# Changes to a minibinder against a Ferrovum dehydratase

Target, 4a-hydroxytetrahydrobiopterin dehydratase from an unclassified Ferrovum: MTQLLPLTDQDIAQALSQTLNNWSYVSQRLIRKWHTKNWLESMAVVNQISIIAEKEQHHPNLTIKYSEVIVELYTHDINAITRLDVILADAIEKDIQGIIN

Starting binder, 90 residues: DDDDDDDAEYELTMRVRPRKGGKPEATVSVSQDANGDLVMTFTLGGSVYKFIFDPDDPDLEDALEEALDFVEQIGKPDFDEVEVELKKIK

Here is the predicted structure of the unmutated complex.
Amino acid sequence: MTQLLPLTDQDIAQALSQTLNNWSYVSQRLIRKWHTKNWLESMAVVNQISIIAEKEQHHPNLTIKYSEVIVELYTHDINAITRLDVILADAIEKDIQGIIN
Amino acid sequence: DDDDDDDAEYELTMRVRPRKGGKPEATVSVSQDANGDLVMTFTLGGSVYKFIFDPDDPDLEDALEEALDFVEQIGKPDFDEVEVELKKIK
């Protein structure tokens, strides 16, 4: 049984209050922004997120600037946030913490 | 020496040839947005990477080169050739 169902607003709020407390829920998307020192650090973050996305077999949209990396998550097949988005967000948050620090 | 080239402008042209005999899994395009920023959009494996460059950034050429190097490295399985031309217009 395939379980690619939209999360409720309550499910999303719970994730934001727990492991994703640095993420935002905006316009039906999960959003995370990191400030970076320069392009080199922005590229290091982007490279690591691409590795995580490949491992999780789920894919974000990314915006990369000189001092900023923005991640946008949703499940595009159903145009909603699903458990896959929360799993990927959690993996990204844990892994990127070691790069930015 | 005449060194008053403070407002350099660039035109970026990128051509990507997909792998022969296969369907492309990656795409690259470059455009300019309404703010005049250079936007390089790279799609691979369902991920969309949008690189936004300030054309007035003194580090612009280094930033472009690093982003292009990333795209070439991670997109290699899907490209036979990547041709990049950066022209200083001003």

The target site combined a helical surface (W39, M43, V46, N47, S50, E54), an exposed strand (N61 to K65) and nearby loop residues (Q57, H59, P60, Y66). Strand 4 of the starting binder paired with the target strand through backbone hydrogen bonds from V48, K50 and I52. Binder Y49, F51 and F53 on that strand, with A63 and F70 on helix 1, covered the adjoining, largely nonpolar surface.

All structures and outcomes here were computed, and none was tested experimentally. Each mutant was made from and compared with the reference, the best design up to that point.

## V48L + F51M + A67I

Predicted binding was weaker with V48L + F51M + A67I. Binder L48 added a backbone hydrogen bond with target P60, and I67 reached target W39 and M43. M51 kept the old ring's contacts with target M43 and I64 but lost W39. That loss may have outweighed the gains, though the changes were not separated. The starting design remained the reference.

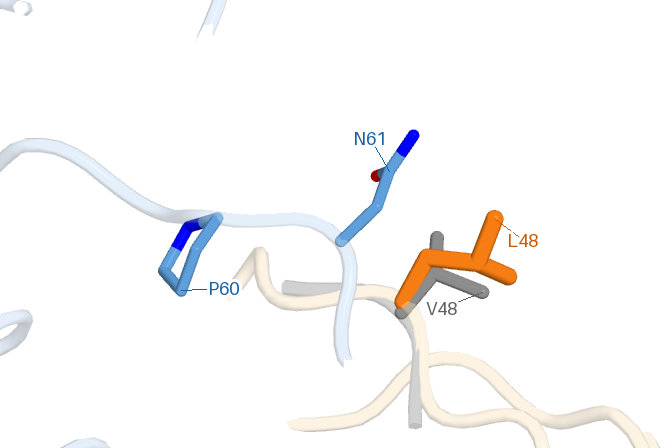
V48L near target P60 and N61, with the old side chain gray, the new one orange and target residues blue. Throughout, dashed lines are the polar contacts of just the one model drawn; a bond that most other predictions lack is treated as absent in the text.

## S47E

S47E left predicted binding about the same. At the start of binder strand 4, serine had only grazed target H59 and P60. The longer glutamate rested against H59 without forming a salt bridge. The extra contact brought no clear benefit, and the change was not kept.

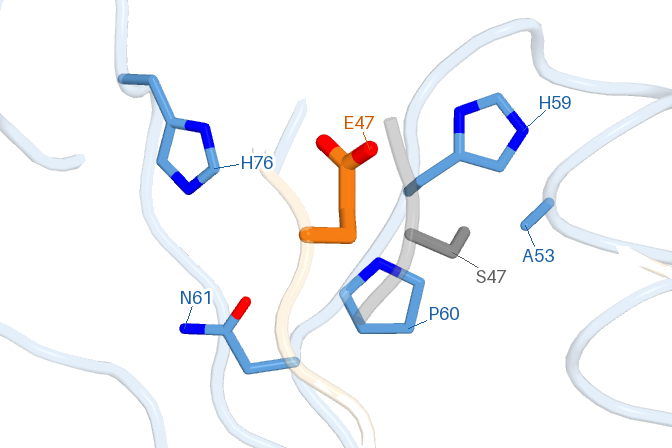
S47E with target A53, H59, P60, N61 and H76.

## V48Y + F51Y + I52L

The V48Y + F51Y + I52L mutant was far less likely to bind, by the model, and could not be placed reliably on the target. All three changes lay in the pairing strand. Y51 would bring a hydroxyl into the nonpolar patch of target W39, M43 and I64, while Y48 and L52 replaced beta-branched residues, which favor strands. Any of these could have contributed, and none was kept.

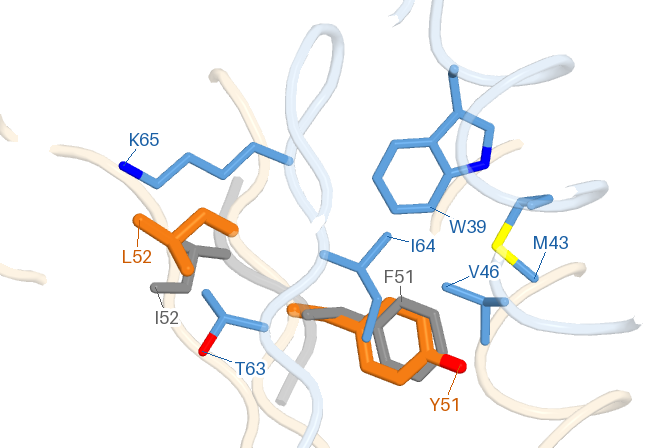
I52L and F51Y with target W39, M43, V46, T63, I64 and K65.

## D59E

D59E made predicted binding much stronger and became the reference. Neither aspartate nor glutamate at this binder loop position touched the target consistently. Elsewhere, binder E66 gained a hydrogen bond to target W39, and binder K50 settled against target T63. The extra methylene just before helix 1 may have shifted how the helix sat, but the contacts do not establish a cause.

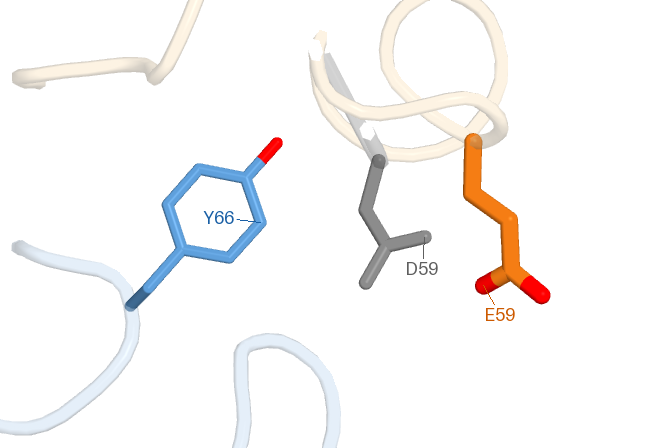
D59E with target Y66.

## I52Y + E66L + Q73N

I52Y + E66L + Q73N was inferior by the score and was dropped. Binder Y52 retained the backbone bond with target I64 and lay across T63 and K65, while binder K50 lost contact with T63. On helix 1, L66 touched target W39 but could not hydrogen-bond to it as glutamate had, a possible cost. Binder position 73 had no lasting target contact either way.

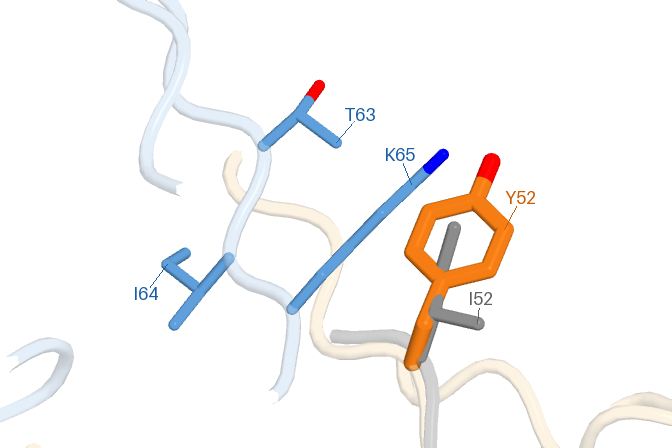
I52Y with target T63, I64 and K65.

## I52Y + L60M + E66V

With I52Y + L60M + E66V, the model judged binding less likely. Binder Y52 again covered target T63 and K65, and M60, like leucine, only brushed target Y66. Binder V66 made nonpolar contacts with target W39, L40 and M43 in place of the hydrogen bond. Like the previous mutant, this one both introduced Y52 and removed E66, so either could be responsible. The reference stood.

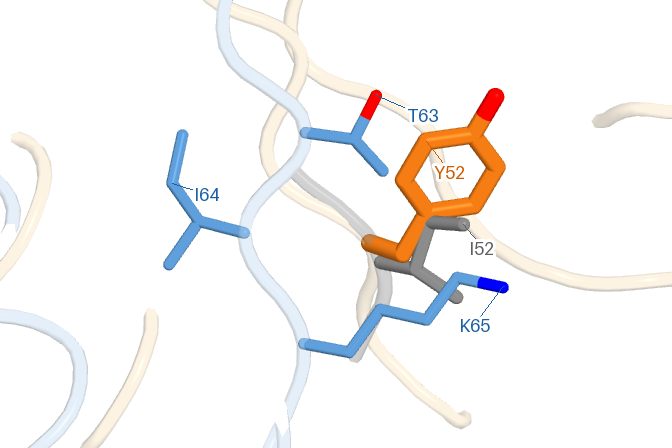
I52Y beside target T63, I64 and K65.

## S47K + A67H + F70I

S47K + A67H + F70I weakened predicted binding sharply, leaving no dependable model of the complex. Binder F70 had spanned target M43, V46, N47, S50 and L62, an area isoleucine would struggle to cover. Histidine also put a bulky polar ring where binder A67 had sat near target W39 and M43, and K47 added a charge near target H59. Their effects could not be separated, and all were discarded.

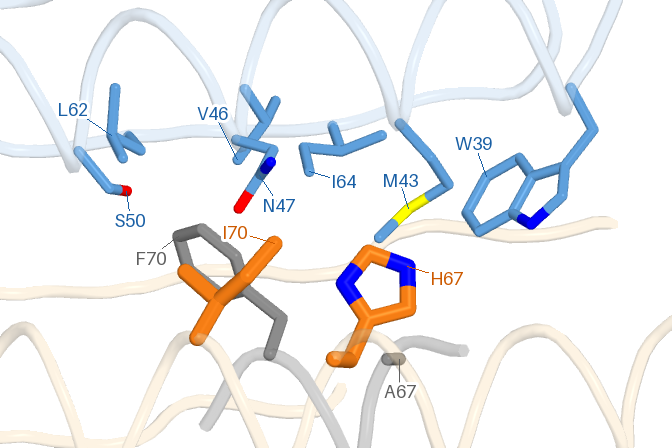
F70I and A67H with target W39, M43, V46, N47, S50, L62 and I64.

## V28I + L44F + L60F

The V28I + L44F + L60F mutant was inferior by the score and was set aside. Binder positions 28 and 44, on strands 2 and 3, made no regular target contact, and F60 reached target Y66 no better than leucine. Binder Y49 gained contacts, but the bond from binder E66 to target W39 disappeared. The larger side chains may have disturbed the binder's own packing.

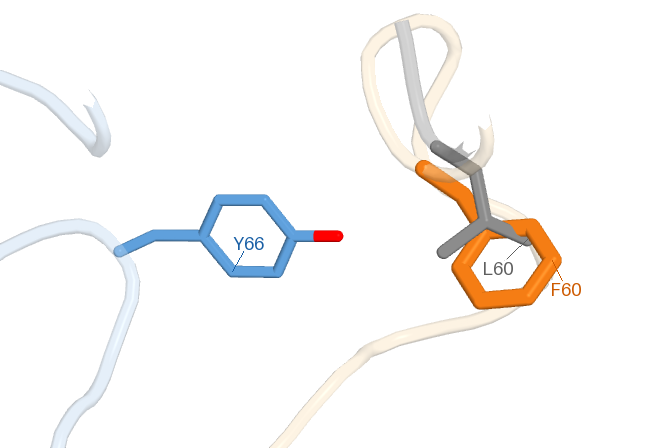
L60F with target Y66.

## E66V

E66V alone made predicted binding much weaker and was not kept. Binder V66 touched target L40 and M43, but the hydrogen bond to W39 was gone, and binder F51 also lost contact with that tryptophan. In this reference, glutamate may have helped seat the binder around W39. Valine also suits helices poorly, although the same change had accompanied a smaller decline alongside I52Y + L60M.

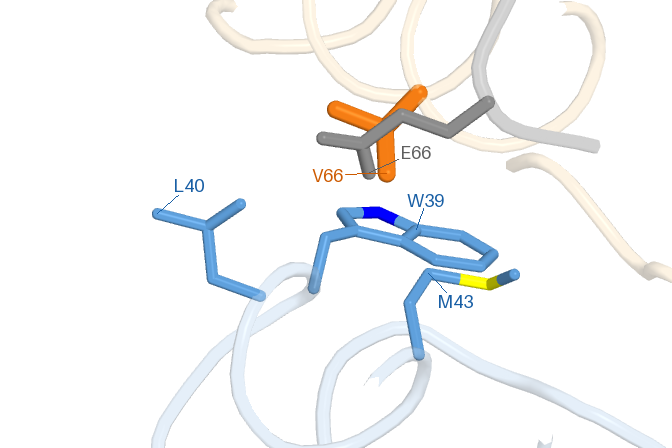
E66V with target W39, L40 and M43.

## K50T + A63M + A67T

K50T + A63M + A67T was more likely to bind, by the model, and became the reference. Binder T50, a good strand former, kept the backbone bonds with target L62 and I64 while giving up contact with T63. On helix 1, M63 reached both target W39 and Y66, where alanine had reached only W39. Binder T67, like alanine, only skimmed target W39 and M43.

Binder K23 also gained a salt bridge with target E54 and contact with H59, while binder E66 lost its hydrogen bond to W39. Broader coverage by methionine is a plausible benefit, but no change was tested alone.

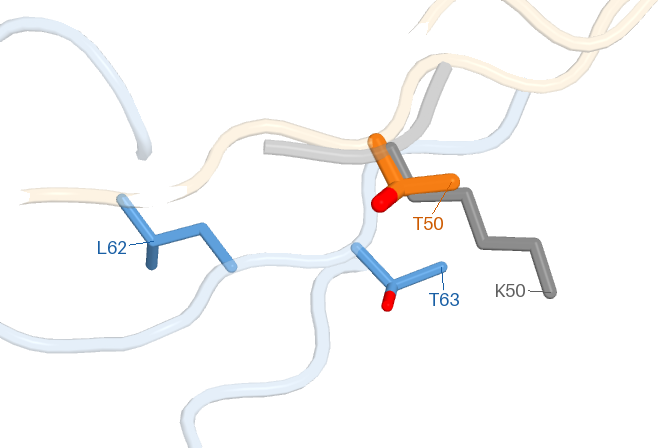
K50T with target L62 and T63.

## F53I

Predicted binding was essentially unchanged by F53I. Isoleucine on binder strand 4 lay against target W39 as phenylalanine had, and binder E66 also came into contact with that ring. A nonpolar side chain seemed sufficient here, aromatic or not. The reference kept F53.

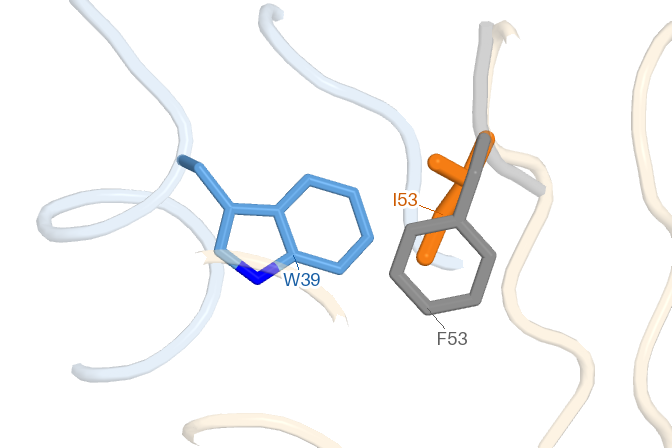
F53I with target W39.

## T43D

T43D was far inferior by the score and was dropped. Neither residue at this position on binder strand 3 held a target contact. Yet binder K23 lost its contacts with target E54 and H59, and binder G45 lost its backbone bond to H59. Aspartate is a poor strand former, so it may have unsettled the sheet supporting those loops.

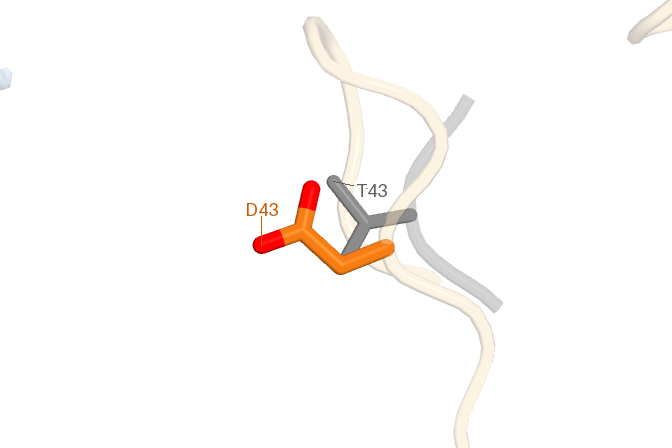
T43D, with no target residue close enough to be drawn.

## N35D

N35D made no appreciable difference to predicted binding. This binder loop position had no sustained target contact before or after, and the interface was unaltered. The added charge appeared to be tolerated, but was not carried forward.

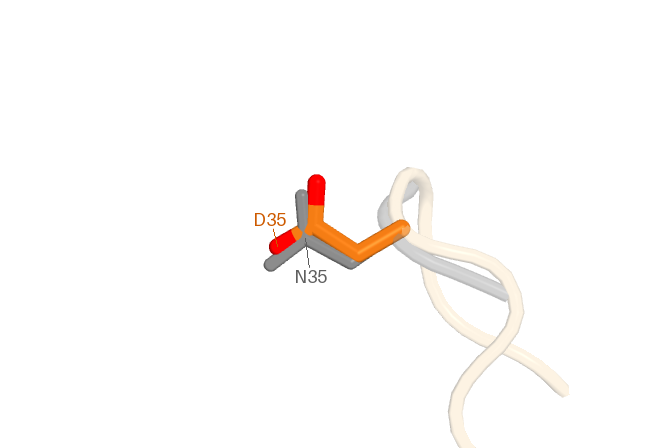
N35D, with no target residue near enough to show.

## E9P + S47T + F53I

E9P + S47T + F53I was about level with the reference by the score. Binder T47 hydrogen-bonded to target H59 and touched P60 and L62, a closer fit than serine's. Binder I53 again met target W39, and position 9 on binder strand 1 stayed out of the interface. The added contacts gave no net advantage, so the reference held.

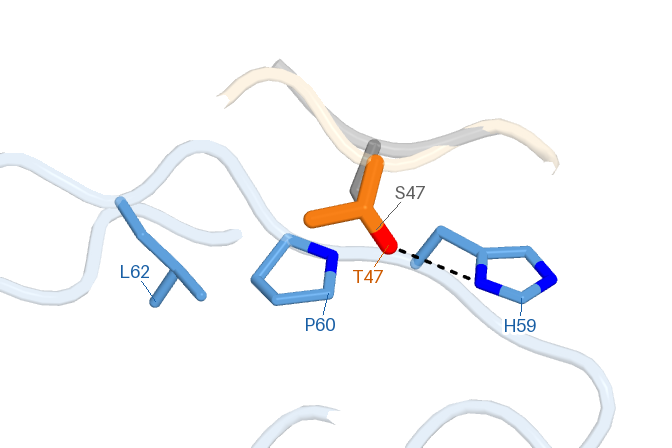
S47T with target H59, P60 and L62.

## F51R

F51R left the binder far less likely to bind, by the model, with no trustworthy placement on the target. Binder F51 had sat among target W39, M43 and I64. Arginine would bury a charge there with no acidic partner, the likely reason for so large an effect from one change. F51 was retained.

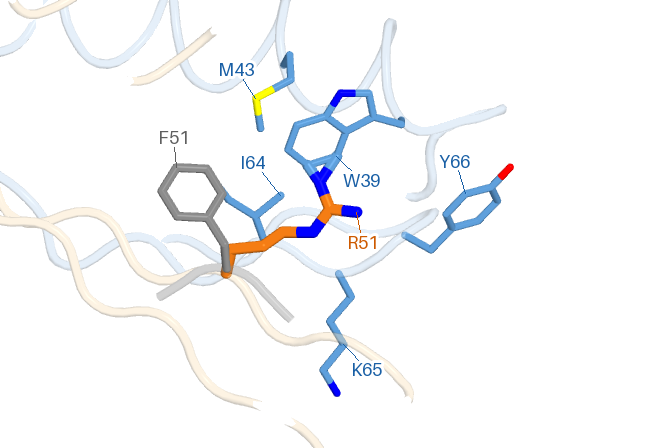
F51R with target W39, M43, I64, K65 and Y66.

## N35D + F53I + E66V

With N35D + F53I + E66V, predicted binding stayed about the same, and the reference was kept. Binder D35 remained off the interface, I53 met target W39, and V66 touched target L40 and M43. Binder T67 gained a hydrogen bond to W39, while K23 lost its salt bridge to target E54.

E66V had been costly on its own earlier. In this reference, however, binder E66 only grazed W39, so there may have been less to lose, and T67 may have compensated.

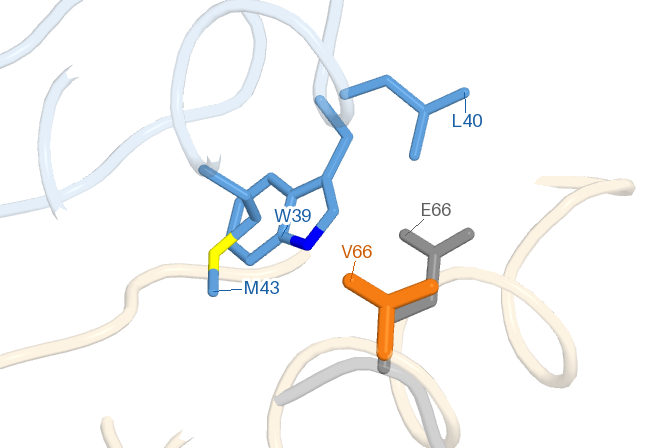
E66V beside target W39, L40 and M43.

## Y49R

Predicted binding was much weaker with Y49R, which was discarded. On binder strand 4, tyrosine had covered target V46, L62 and I64 and hydrogen-bonded to S50. Arginine kept only L62 among these and bonded to the backbone of target P60. Binder K23 and G45 also lost their contacts around target H59. A flexible, charged chain seemed a poor substitute for a ring in this mostly nonpolar groove.

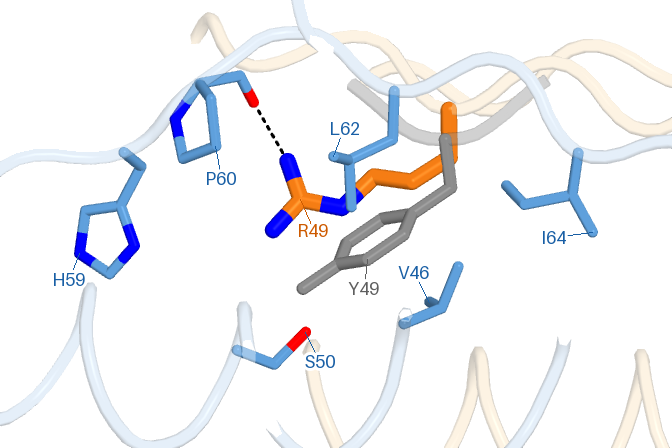
Y49R with target V46, S50, H59, P60, L62 and I64.

## T50N

T50N was neither clearly superior nor inferior by the score. Binder N50 preserved the backbone pairing with target L62 and I64, added hydrogen bonds to N61 and the L62 backbone, and touched T63. Such exposed bonds compete with water, which may explain the lack of gain. T50 stayed in the reference.

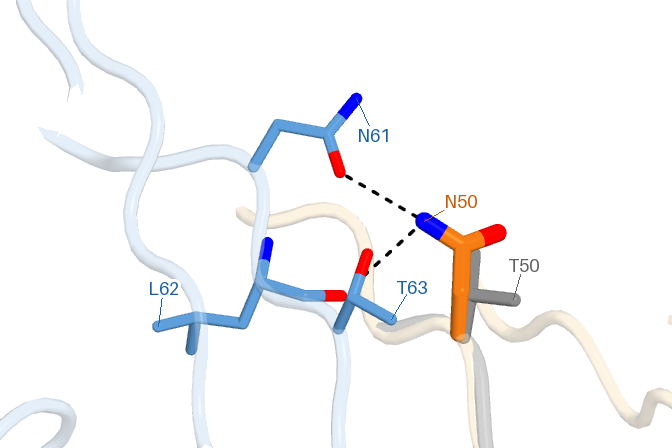
T50N with target N61, L62 and T63.

## Y49Q

The Y49Q mutant was less likely to bind, by the model, and was not kept. Binder Q49 touched only target L62, losing V46, I64 and the bond to S50. The contacts of binder K23 and G45 around target H59 vanished again. Both replacements at this position suggested that the ring mattered, and arginine's charge or length may explain its larger penalty.

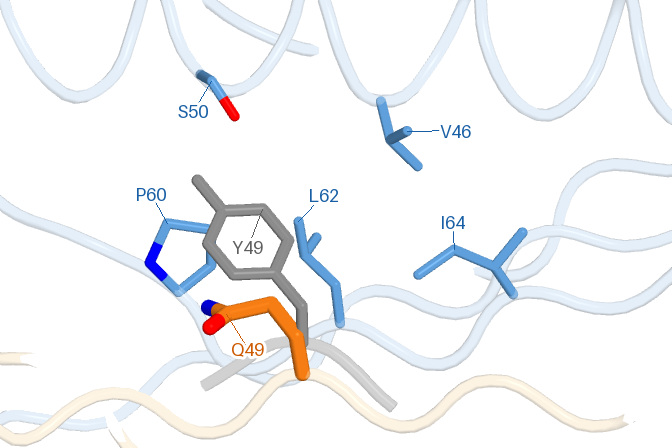
Y49Q with target V46, S50, P60, L62 and I64.

## The final design

Best design overall: DDDDDDDAEYELTMRVRPRKGGKPEATVSVSQDANGDLVMTFTLGGSVYTFIFDPDDPELEDMLEETLDFVEQIGKPDFDEVEVELKKIK

It carried D59E + K50T + A63M + A67T. Its predicted binding was much stronger than that of the starting design, and its interface was modelled with confidence.

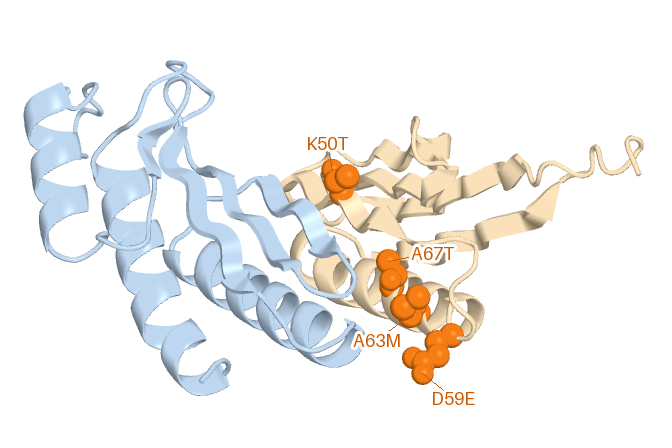
The final complex, with the target pale blue, the binder pale orange and side chains that differ from the start as orange spheres.

## What this target wants from a binder

The predictions favored a binder strand paired with target P60, L62 and I64 through the backbones of positions 48, 50 and 52. The best design had beta-branched residues at all three, although asparagine served equally well at 50.

Two aromatic side chains anchored that strand. Binder Y49 covered target V46, L62 and I64 while offering its hydroxyl to S50, and binder F51 sat among target W39, M43 and I64. Around them, the predictions favored nonpolar cover for W39, from phenylalanine or isoleucine at binder 53 and possibly methionine at 63. Binder F70 covered the target helix, though its importance was never isolated.

Away from the core, the predictions favored glutamate over aspartate at binder 59, despite the lack of direct contact. The value of binder E66 depended on its surroundings. Extra contacts from binder 47 or 50 brought no clear gain, and one mutant lost the salt bridge from binder K23 to target E54 without a net cost.

The predictions argued against arginine at binder 49 or 51, glutamine at 49, and aspartate at 43 in the supporting sheet.